Engineer: The target is an SDR family oxidoreductase from Bacillota: MDRAFKDVCQEKTALQTVSLAIETFGRIDILVNNAGIGKLIPLVESTSDDYYEIMDTNVFSSFIFSKYAAIEMLKKRQGKIIFVSSVTGHVGYEDETIYTMTKFAQRGLSQAIDKELRLQGIKTCVVCPSATKTEFEVGYGRTKESVEAAHLETADDVAQGILYACKAENTVWEIRMR

The starting design is a 75-residue minibinder: MKKVKVKAKSGREIDVILDEDNPNFVLLGIKTKNGEAVILVLVPRKDLFKLLKKLGVDEKEIDKVIKEIFKDVDQ

Modelled complex:
């Protein structure tokens, strides 16, 4: 796979999307990096293609969209960037090695941006949704229905966490949902 | 780049934006009720239906939006 070509396409997409948002709305106040994928893949069965797909979707997108949103937010010295991580951003689980890496990376990215840009009016926050989906998958045979139910619960937790992060008037660095 | 506008039952307008070269996620543009802030949300394609429903969009309208925004990607 041609990584250089793929990365260029994603960067162009982030630039064009932020530009369209400015053209359409005149401003960007909050960016929510909620795009992410995961696969249950044992380490010894993981491929380089799995690595790049998951890393590009979860980490590169978070980085590059944050870069271009921050450039616009800095013009008015005000903005907030929210990263949707996971309990897996704090604890690794079997069969989630690549996903785990990306969720730790999103937390690191948030911390770095906060330290760099907070005095210029840009806040960051990490939302770590409920652990129920990840805990249900660890170390046990699970039915498809059980996994689907956990996914639905996690999606609701994401929505609640994003709402809290958007509404917070004070600096909130991380929200862990139970 | 493709954009489709949808309205929640509250009357709030939501822009759904897709880069057809990167169809695994979309961008939602949402204005706050007072109109003073713009929220951009990156949403995985697979989660778009549920998120729009939680935002108060009627399911028939969600089906229309998803069909329209992705019609050229799935060919």
């Amino acid at each position: 796979m041609d990584r250089a070509f793929k990365d260029v396409c994603q960067e162009k997409t982030a630039l064009q999307t932020v530009s369209l948002a400015i053209e359409t709305f005149g401003r960007i106040d909050i960016l929510v990096n909620n795009a992410g994928i995961g696969k249950l893949i044992p380490l010894v069965e993981s491929t380089s293609d799995d690595y790049y797909e998951i890393m590009d979707t979860n980490v590169f997108s978070s980085f590059i969209f944050s870069k271009y949103a921050a450039i616009e937010m800095l013009k008015k010295r005000q903005g907030k960037i929210i990263f949707v991580s996971s309990v897996t951003g704090h604890v690794g689980y079997e069969d989630e090695t690549i996903y785990t890496m990306t969720k730790f990376a999103q937390r690191g990215l948030s911390q770095a941006i906060d330290k760099e840009l907070r005095l210029q009016g840009i806040k960051t926050c990490v939302v770590c949704p409920s652990a129920t989906k990840t805990e249900f998958e660890v170390g046990y045979g699970r039915t498809k229905e059980s996994v689907e139910a956990a996914h639905l619960e996690t999606a609701d937790d994401v929505a609640q966490g994003i709402l809290y992060a958007c509404k917070a008037e004070n600096t909130v660095w991380e929200i862990r949902m139970r | 780049m493709k954009k489709v506008k949808v309205k929640a039952k509250s009357g709030r307008e939501i822009d759904v934006i897709l880069d057809e070269d990167n169809p695994n996620f979309v961008l939602l543009g949402i204005k706050t009720k007072n109109g003073e802030a713009v929220i951009l949300v990156l949403v995985p394609r697979k989660d778009l239906f549920k998120l729009l429903k939680k935002l108060g969009v009627d399911e028939k309208e969600i089906d229309k939006v998803i069909k329209e925004i992705f019609k050229d990607v799935d060919q």

Where do they meet?

Analyst: The binder's fourth strand pairs backbone to backbone with target residues Asp29 to Ala35. Its sheet covers the target helix bearing Leu20 and Ala21, and its helix reaches target Asp156. These complexes are modeled and every outcome is predicted from them, not measured.

Engineer: Binder Leu40 rests against target Ala21 and Ile28. Leu40→Met would impair recognition. True?

Analyst: True, recognition is predicted to suffer. No reliable placement emerges, so a preference for branched leucine over flexible methionine is only a guess.

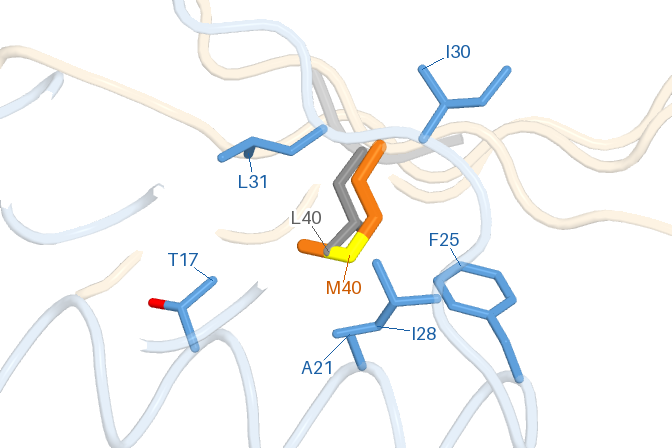
Leu40→Met near target Ala21 and Ile28, with the old side chain gray, the new one orange and target residues blue. Each close-up shows one of several predicted models, with close polar atoms joined by dashes; some don't hold up in repeat predictions, and the text doesn't count them.

Engineer: Binder Ile39 touches target Ile30 and Cys166, and binder Leu42 touches target Ala35 and Phe65. Does Ile39→Gln with Leu42→Phe gain or lose affinity?

Analyst: It loses predicted affinity, and its position is uncertain. Added polarity or added bulk could disturb these nonpolar contacts, but neither is isolated.

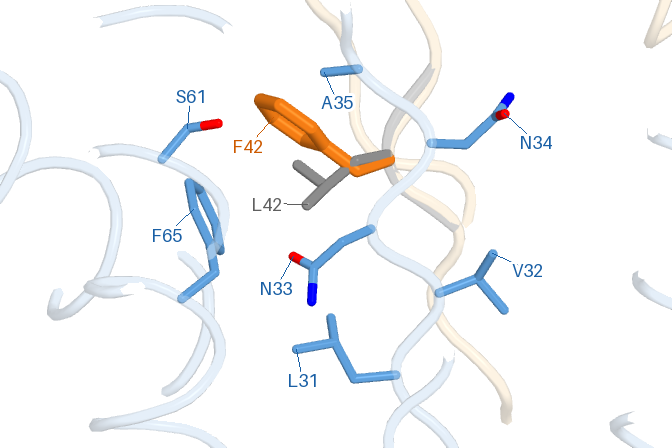
Leu42→Phe, overlaid on the earlier pose, near target Ala35 and Phe65.

Engineer: Binder Lys3 grazes target Thr24. What's the likely effect of Lys3→Thr plus Leu40→Val, at the contact with target Ala21 and Ile28?

Analyst: Likely a loss in binding, with no dependable model of the contacts. Valine may be too short, though threonine could share the blame. The starting design remains the running best.

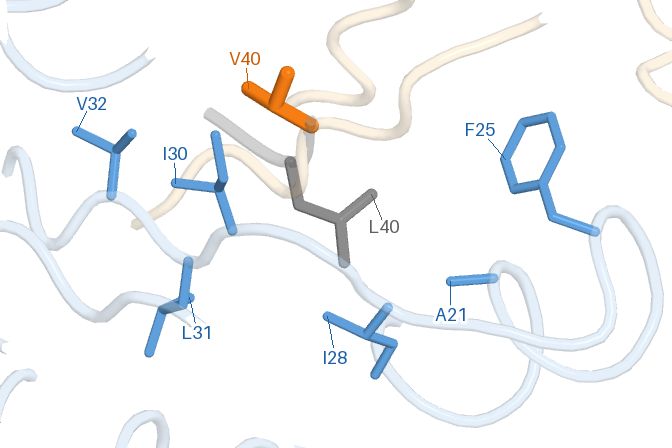
Leu40→Val near target Ala21, Ile28 and Ile30.

Engineer: Binder Ala37 lies against target Asp29. What's the verdict on Ala37→Val?

Analyst: Favourable: predicted binding improves greatly, making this the running best. Val37 nestles against target Phe25, Arg27 and Ile28 and makes backbone hydrogen bonds to Asp29 and Ile30.

The strand's register, meaning which residues pair across it, slips by one. Binder Val37, Ile39 and Val41 take over roughly the roles of Val38, Leu40 and Leu42. Valine suits strands and offers more nonpolar surface than alanine, which probably favors this alignment.

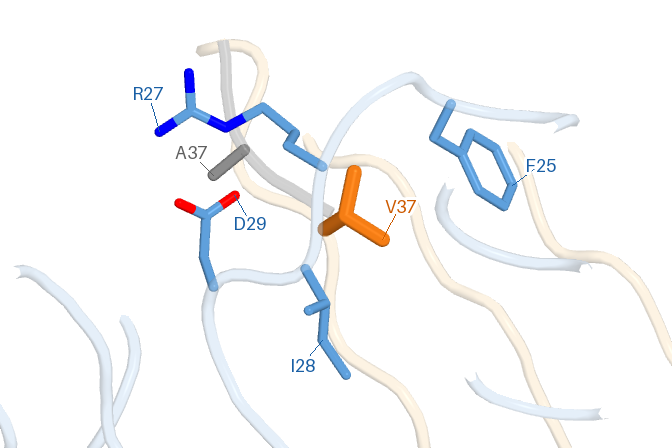
Ala37→Val among target Phe25, Arg27, Ile28 and Asp29.

Engineer: Binder Leu40 now touches target Val32. Does Leu40→Met tend to improve or spoil binding here?

Analyst: The prediction is that it spoils it badly. Met40 returns to target Ala21 and Ile28, while binder Val37 loses target Phe25. The strand seems to slide back, undoing the previous step.

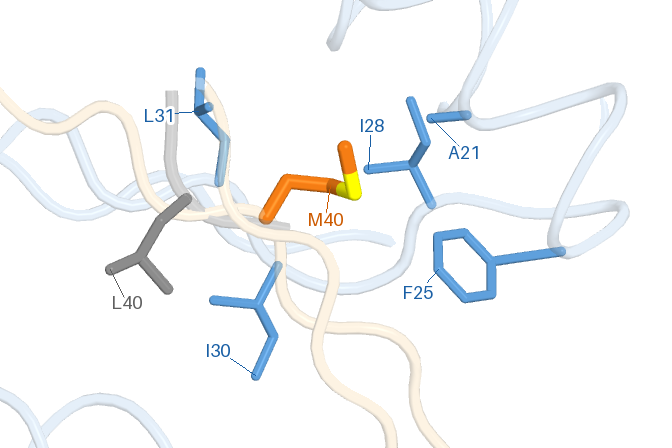
Leu40→Met near target Ala21 and Ile28, with the old binder overlaid on the new pose.

Engineer: Evaluate Val37→Leu, where the binder meets target Phe25, Arg27 and Ile28.

Analyst: Computed affinity decreases sharply, and the binder cannot be placed with confidence. Since valine beats both alanine and leucine, the site may need its intermediate size and branching close to the backbone.

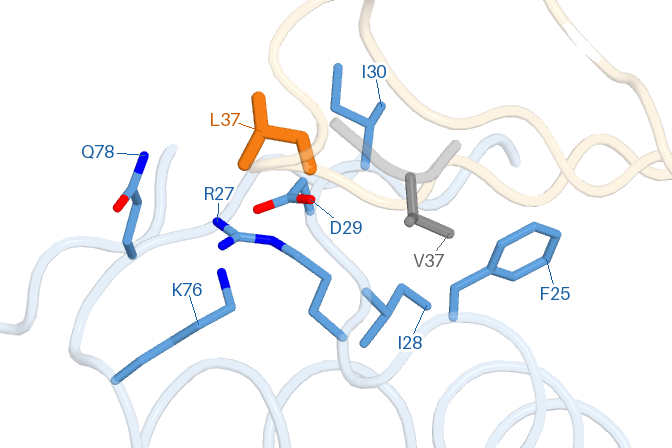
Val37→Leu, overlaid on the earlier pose, near target Phe25, Arg27 and Ile28.

Engineer: Binder Asp19 skims target Thr13, and binder Leu40 still meets target Val32. Asp19→Glu with Leu40→Met would impair recognition. True?

Analyst: True, and severely in the model. The binder docks differently: its Glu19 forms a salt bridge with target Lys167, and its Met40 pairs with target Asp29 and Ile30. Methionine alone is already very costly, so glutamate's part is unclear.

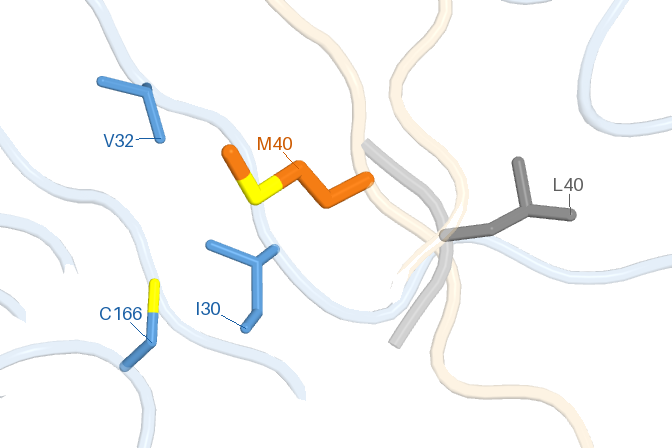
Leu40→Met near target Ile30, Val32 and Cys166, with the old binder overlaid on the new pose.

Engineer: Binder Glu36 touches target Asp29, while binder Lys54 forms a salt bridge with target Asp156 and touches Ala159. Tell me whether Glu36→Asp with Lys54→Arg gains or loses affinity.

Analyst: Neither; predicted affinity is about unchanged, and the pair is not kept. Arg54 preserves both contacts, and Asp36 sits near the like charge of target Asp29. Binder Phe25 loses target Ile37. Conserving both charges may explain the steady result, though opposing effects could also cancel.

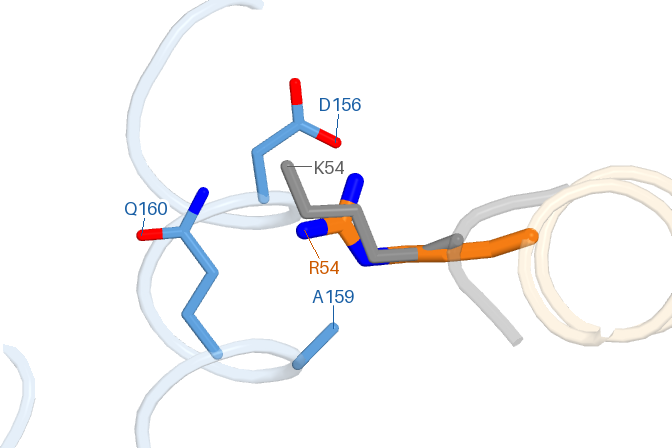
Lys54→Arg beside target Asp156, Ala159 and Gln160.

Engineer: Binder Gly29 hardly reaches target Phe25. Binder Ile39 contacts target Ala21, Ile28 and Leu31 and pairs with Ile30 and Val32. What's the likely effect of Gly29→Pro with Ile39→Val?

Analyst: A loss in binding is expected. The pose shifts, Val39 lacks the Ala21 contact and backbone pairing, and Pro29 makes no lasting contact. Valine may underfill the site, or proline, lacking a backbone amide hydrogen, may disrupt the binder's third strand.

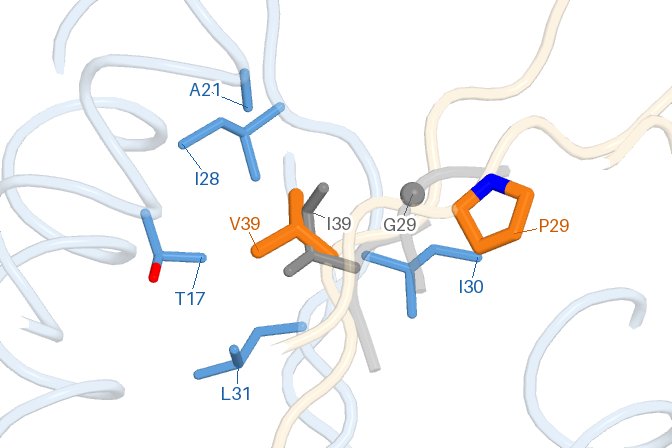
Ile39→Val and Gly29→Pro with target Ala21, Ile28 and Leu31.

Engineer: Binder Lys3 still grazes target Thr24. Binder Val41 touches target Asn33 and Phe65 and pairs with Val32 and Asn34. What's the verdict on Lys3→Ile with Val41→Gln?

Analyst: Favourable: modeled binding improves, and both join Val37 in the running best. Ile3 meets target Leu20. Gln41 keeps valine's contacts and adds hydrogen bonds to target Asn33 and the Ser61 backbone, while binder Ile39 gains target Thr17 and Val18. The nonpolar packing, the amide's reach to polar partners, or both could be responsible.

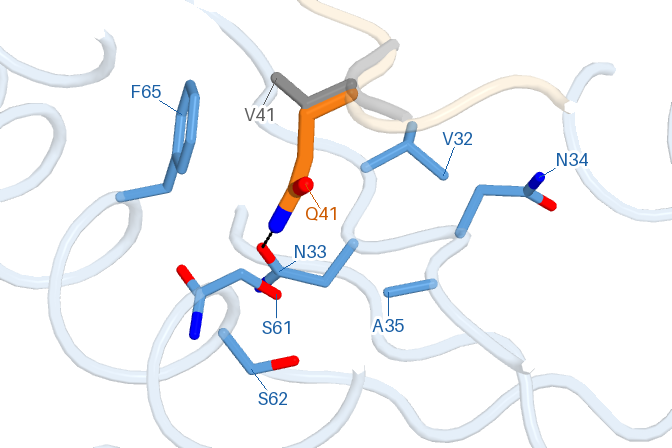
Val41→Gln among target Asn33, Ser61 and Phe65.

Engineer: The binder's own Phe25, on its third strand, lies against target Ile37 and Thr57. Does Phe25→Ile tend to improve or spoil binding?

Analyst: It is predicted to spoil it severely. Ile25 holds no stable contact, and binder Leu40, Leu42 and Leu51 lose target Ile162, Thr57 and Ala159, respectively. The ring probably spans a gap that isoleucine cannot, steadying the wider interface.

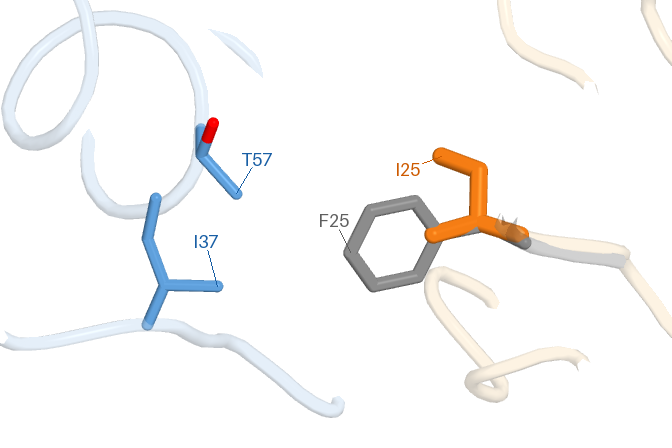
Phe25→Ile with target Ile37 and Thr57.

Engineer: Binder Asn22, in a loop, has no consistent partner, and binder Val38 touches target Ile30. Evaluate Asn22→Met with Val38→Lys.

Analyst: Predicted affinity decreases steeply. In a different pose, Met22 brushes target Lys167 and the Lys38 backbone pairs with target Val32. A charge beside nonpolar Ile30 may displace the strand, but this step does not separate the substitutions.

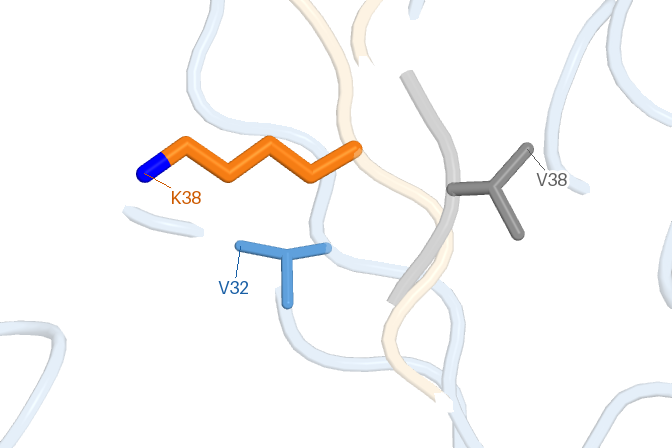
Val38→Lys near target Val32, with the old binder overlaid on the new pose.

Engineer: Binder Gly29 has only its faint contact with target Phe25. Gly29→Trp would impair recognition. True?

Analyst: True, according to the prediction. Trp29 reaches target Thr17, Leu20, Ala21 and Phe25, yet binder Ile3 and Ile17 lose target Leu20, and binder Asp15 loses target Phe25. The bulky ring seems to win its contacts at its neighbors' expense.

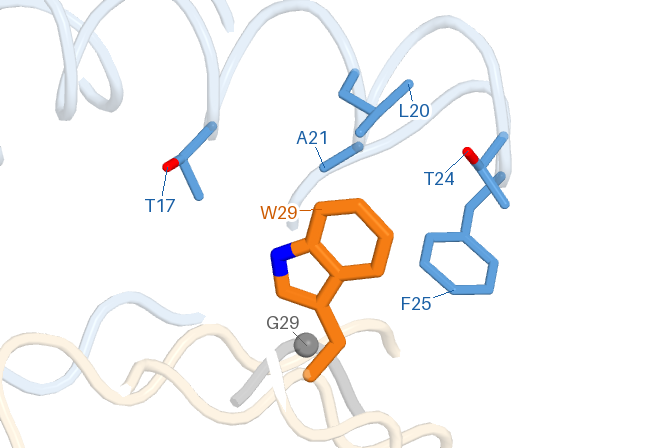
Gly29→Trp beside target Thr17, Leu20, Ala21 and Phe25.

Engineer: Leu51, on the binder's helix, touches target Ala159. Does Leu51→Ile gain or lose affinity when combined with Val38→Lys at the target Ile30 contact?

Analyst: It loses a great deal of computed affinity. The binder sits differently, with its Lys38 at target Val32 and Phe65 and its Ile51 at target Phe25. Lysine is again a suspect, without being isolated.

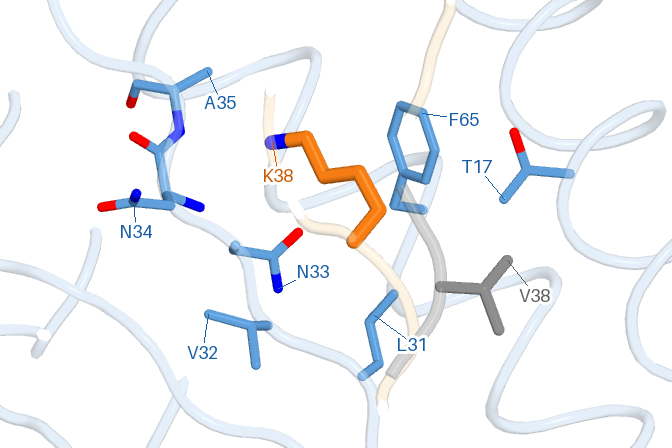
Val38→Lys near target Val32 and Phe65, with the old binder overlaid on the new pose.

Engineer: What's the likely effect of Phe25→Ile with Val38→Lys, changing the binder's ring at target Ile37 and Thr57 and its valine at target Ile30?

Analyst: Likely a large loss in binding. Lys38 occupies the place Val38 has in the starting design, and binder Val37 loses target Phe25, Arg27 and Ile28. The register apparently reverts, although Phe25→Ile alone is enough for a large predicted loss.

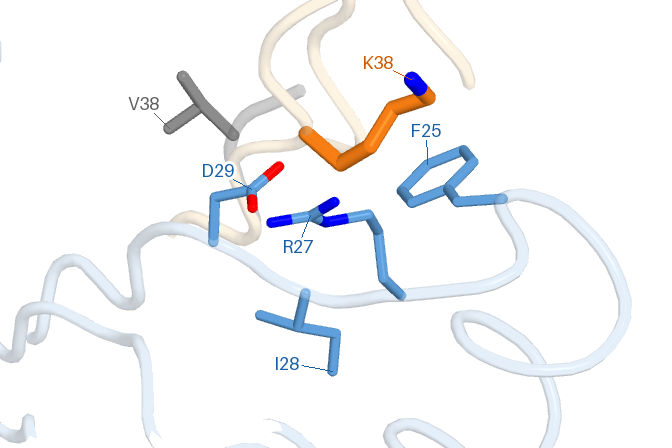
Val38→Lys near target Phe25, Arg27 and Asp29, with the old binder overlaid on the new pose.

Engineer: Which design is best overall?

Analyst: The one carrying Lys3→Ile, Ala37→Val and Val41→Gln, with a confidently modeled interface and far better predicted binding than the start: MKIVKVKAKSGREIDVILDEDNPNFVLLGIKTKNGEVVILQLVPRKDLFKLLKKLGVDEKEIDKVIKEIFKDVDQ

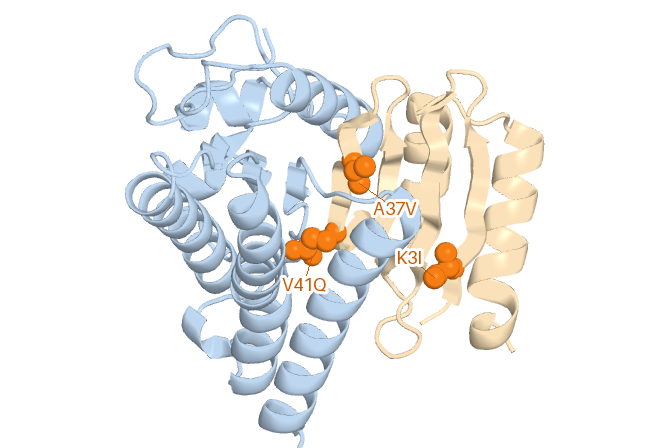
The final complex, with the target pale blue, the binder pale orange, and Lys3→Ile, Ala37→Val and Val41→Gln as orange spheres.

Engineer: What does this target want from a binder?

Analyst: The predictions favor a strand paired with target Asp29 to Asn34 in one particular register. On the binder, that means compact, branched valine at 37, isoleucine at 39, and nonpolar Val38 and Leu40, supported by an aromatic ring at 25. They also favor hydrogen-bonding glutamine at 41 together with nonpolar isoleucine at 3. Either lysine or arginine at 54 keeps the salt bridge to target Asp156.

They disfavor binder leucine at 37, methionine at 40, isoleucine at 25 and tryptophan at 29, along with the combinations containing Lys38 or Pro29. In these models, a new contact is worth little if it costs the favored register or the surrounding packing.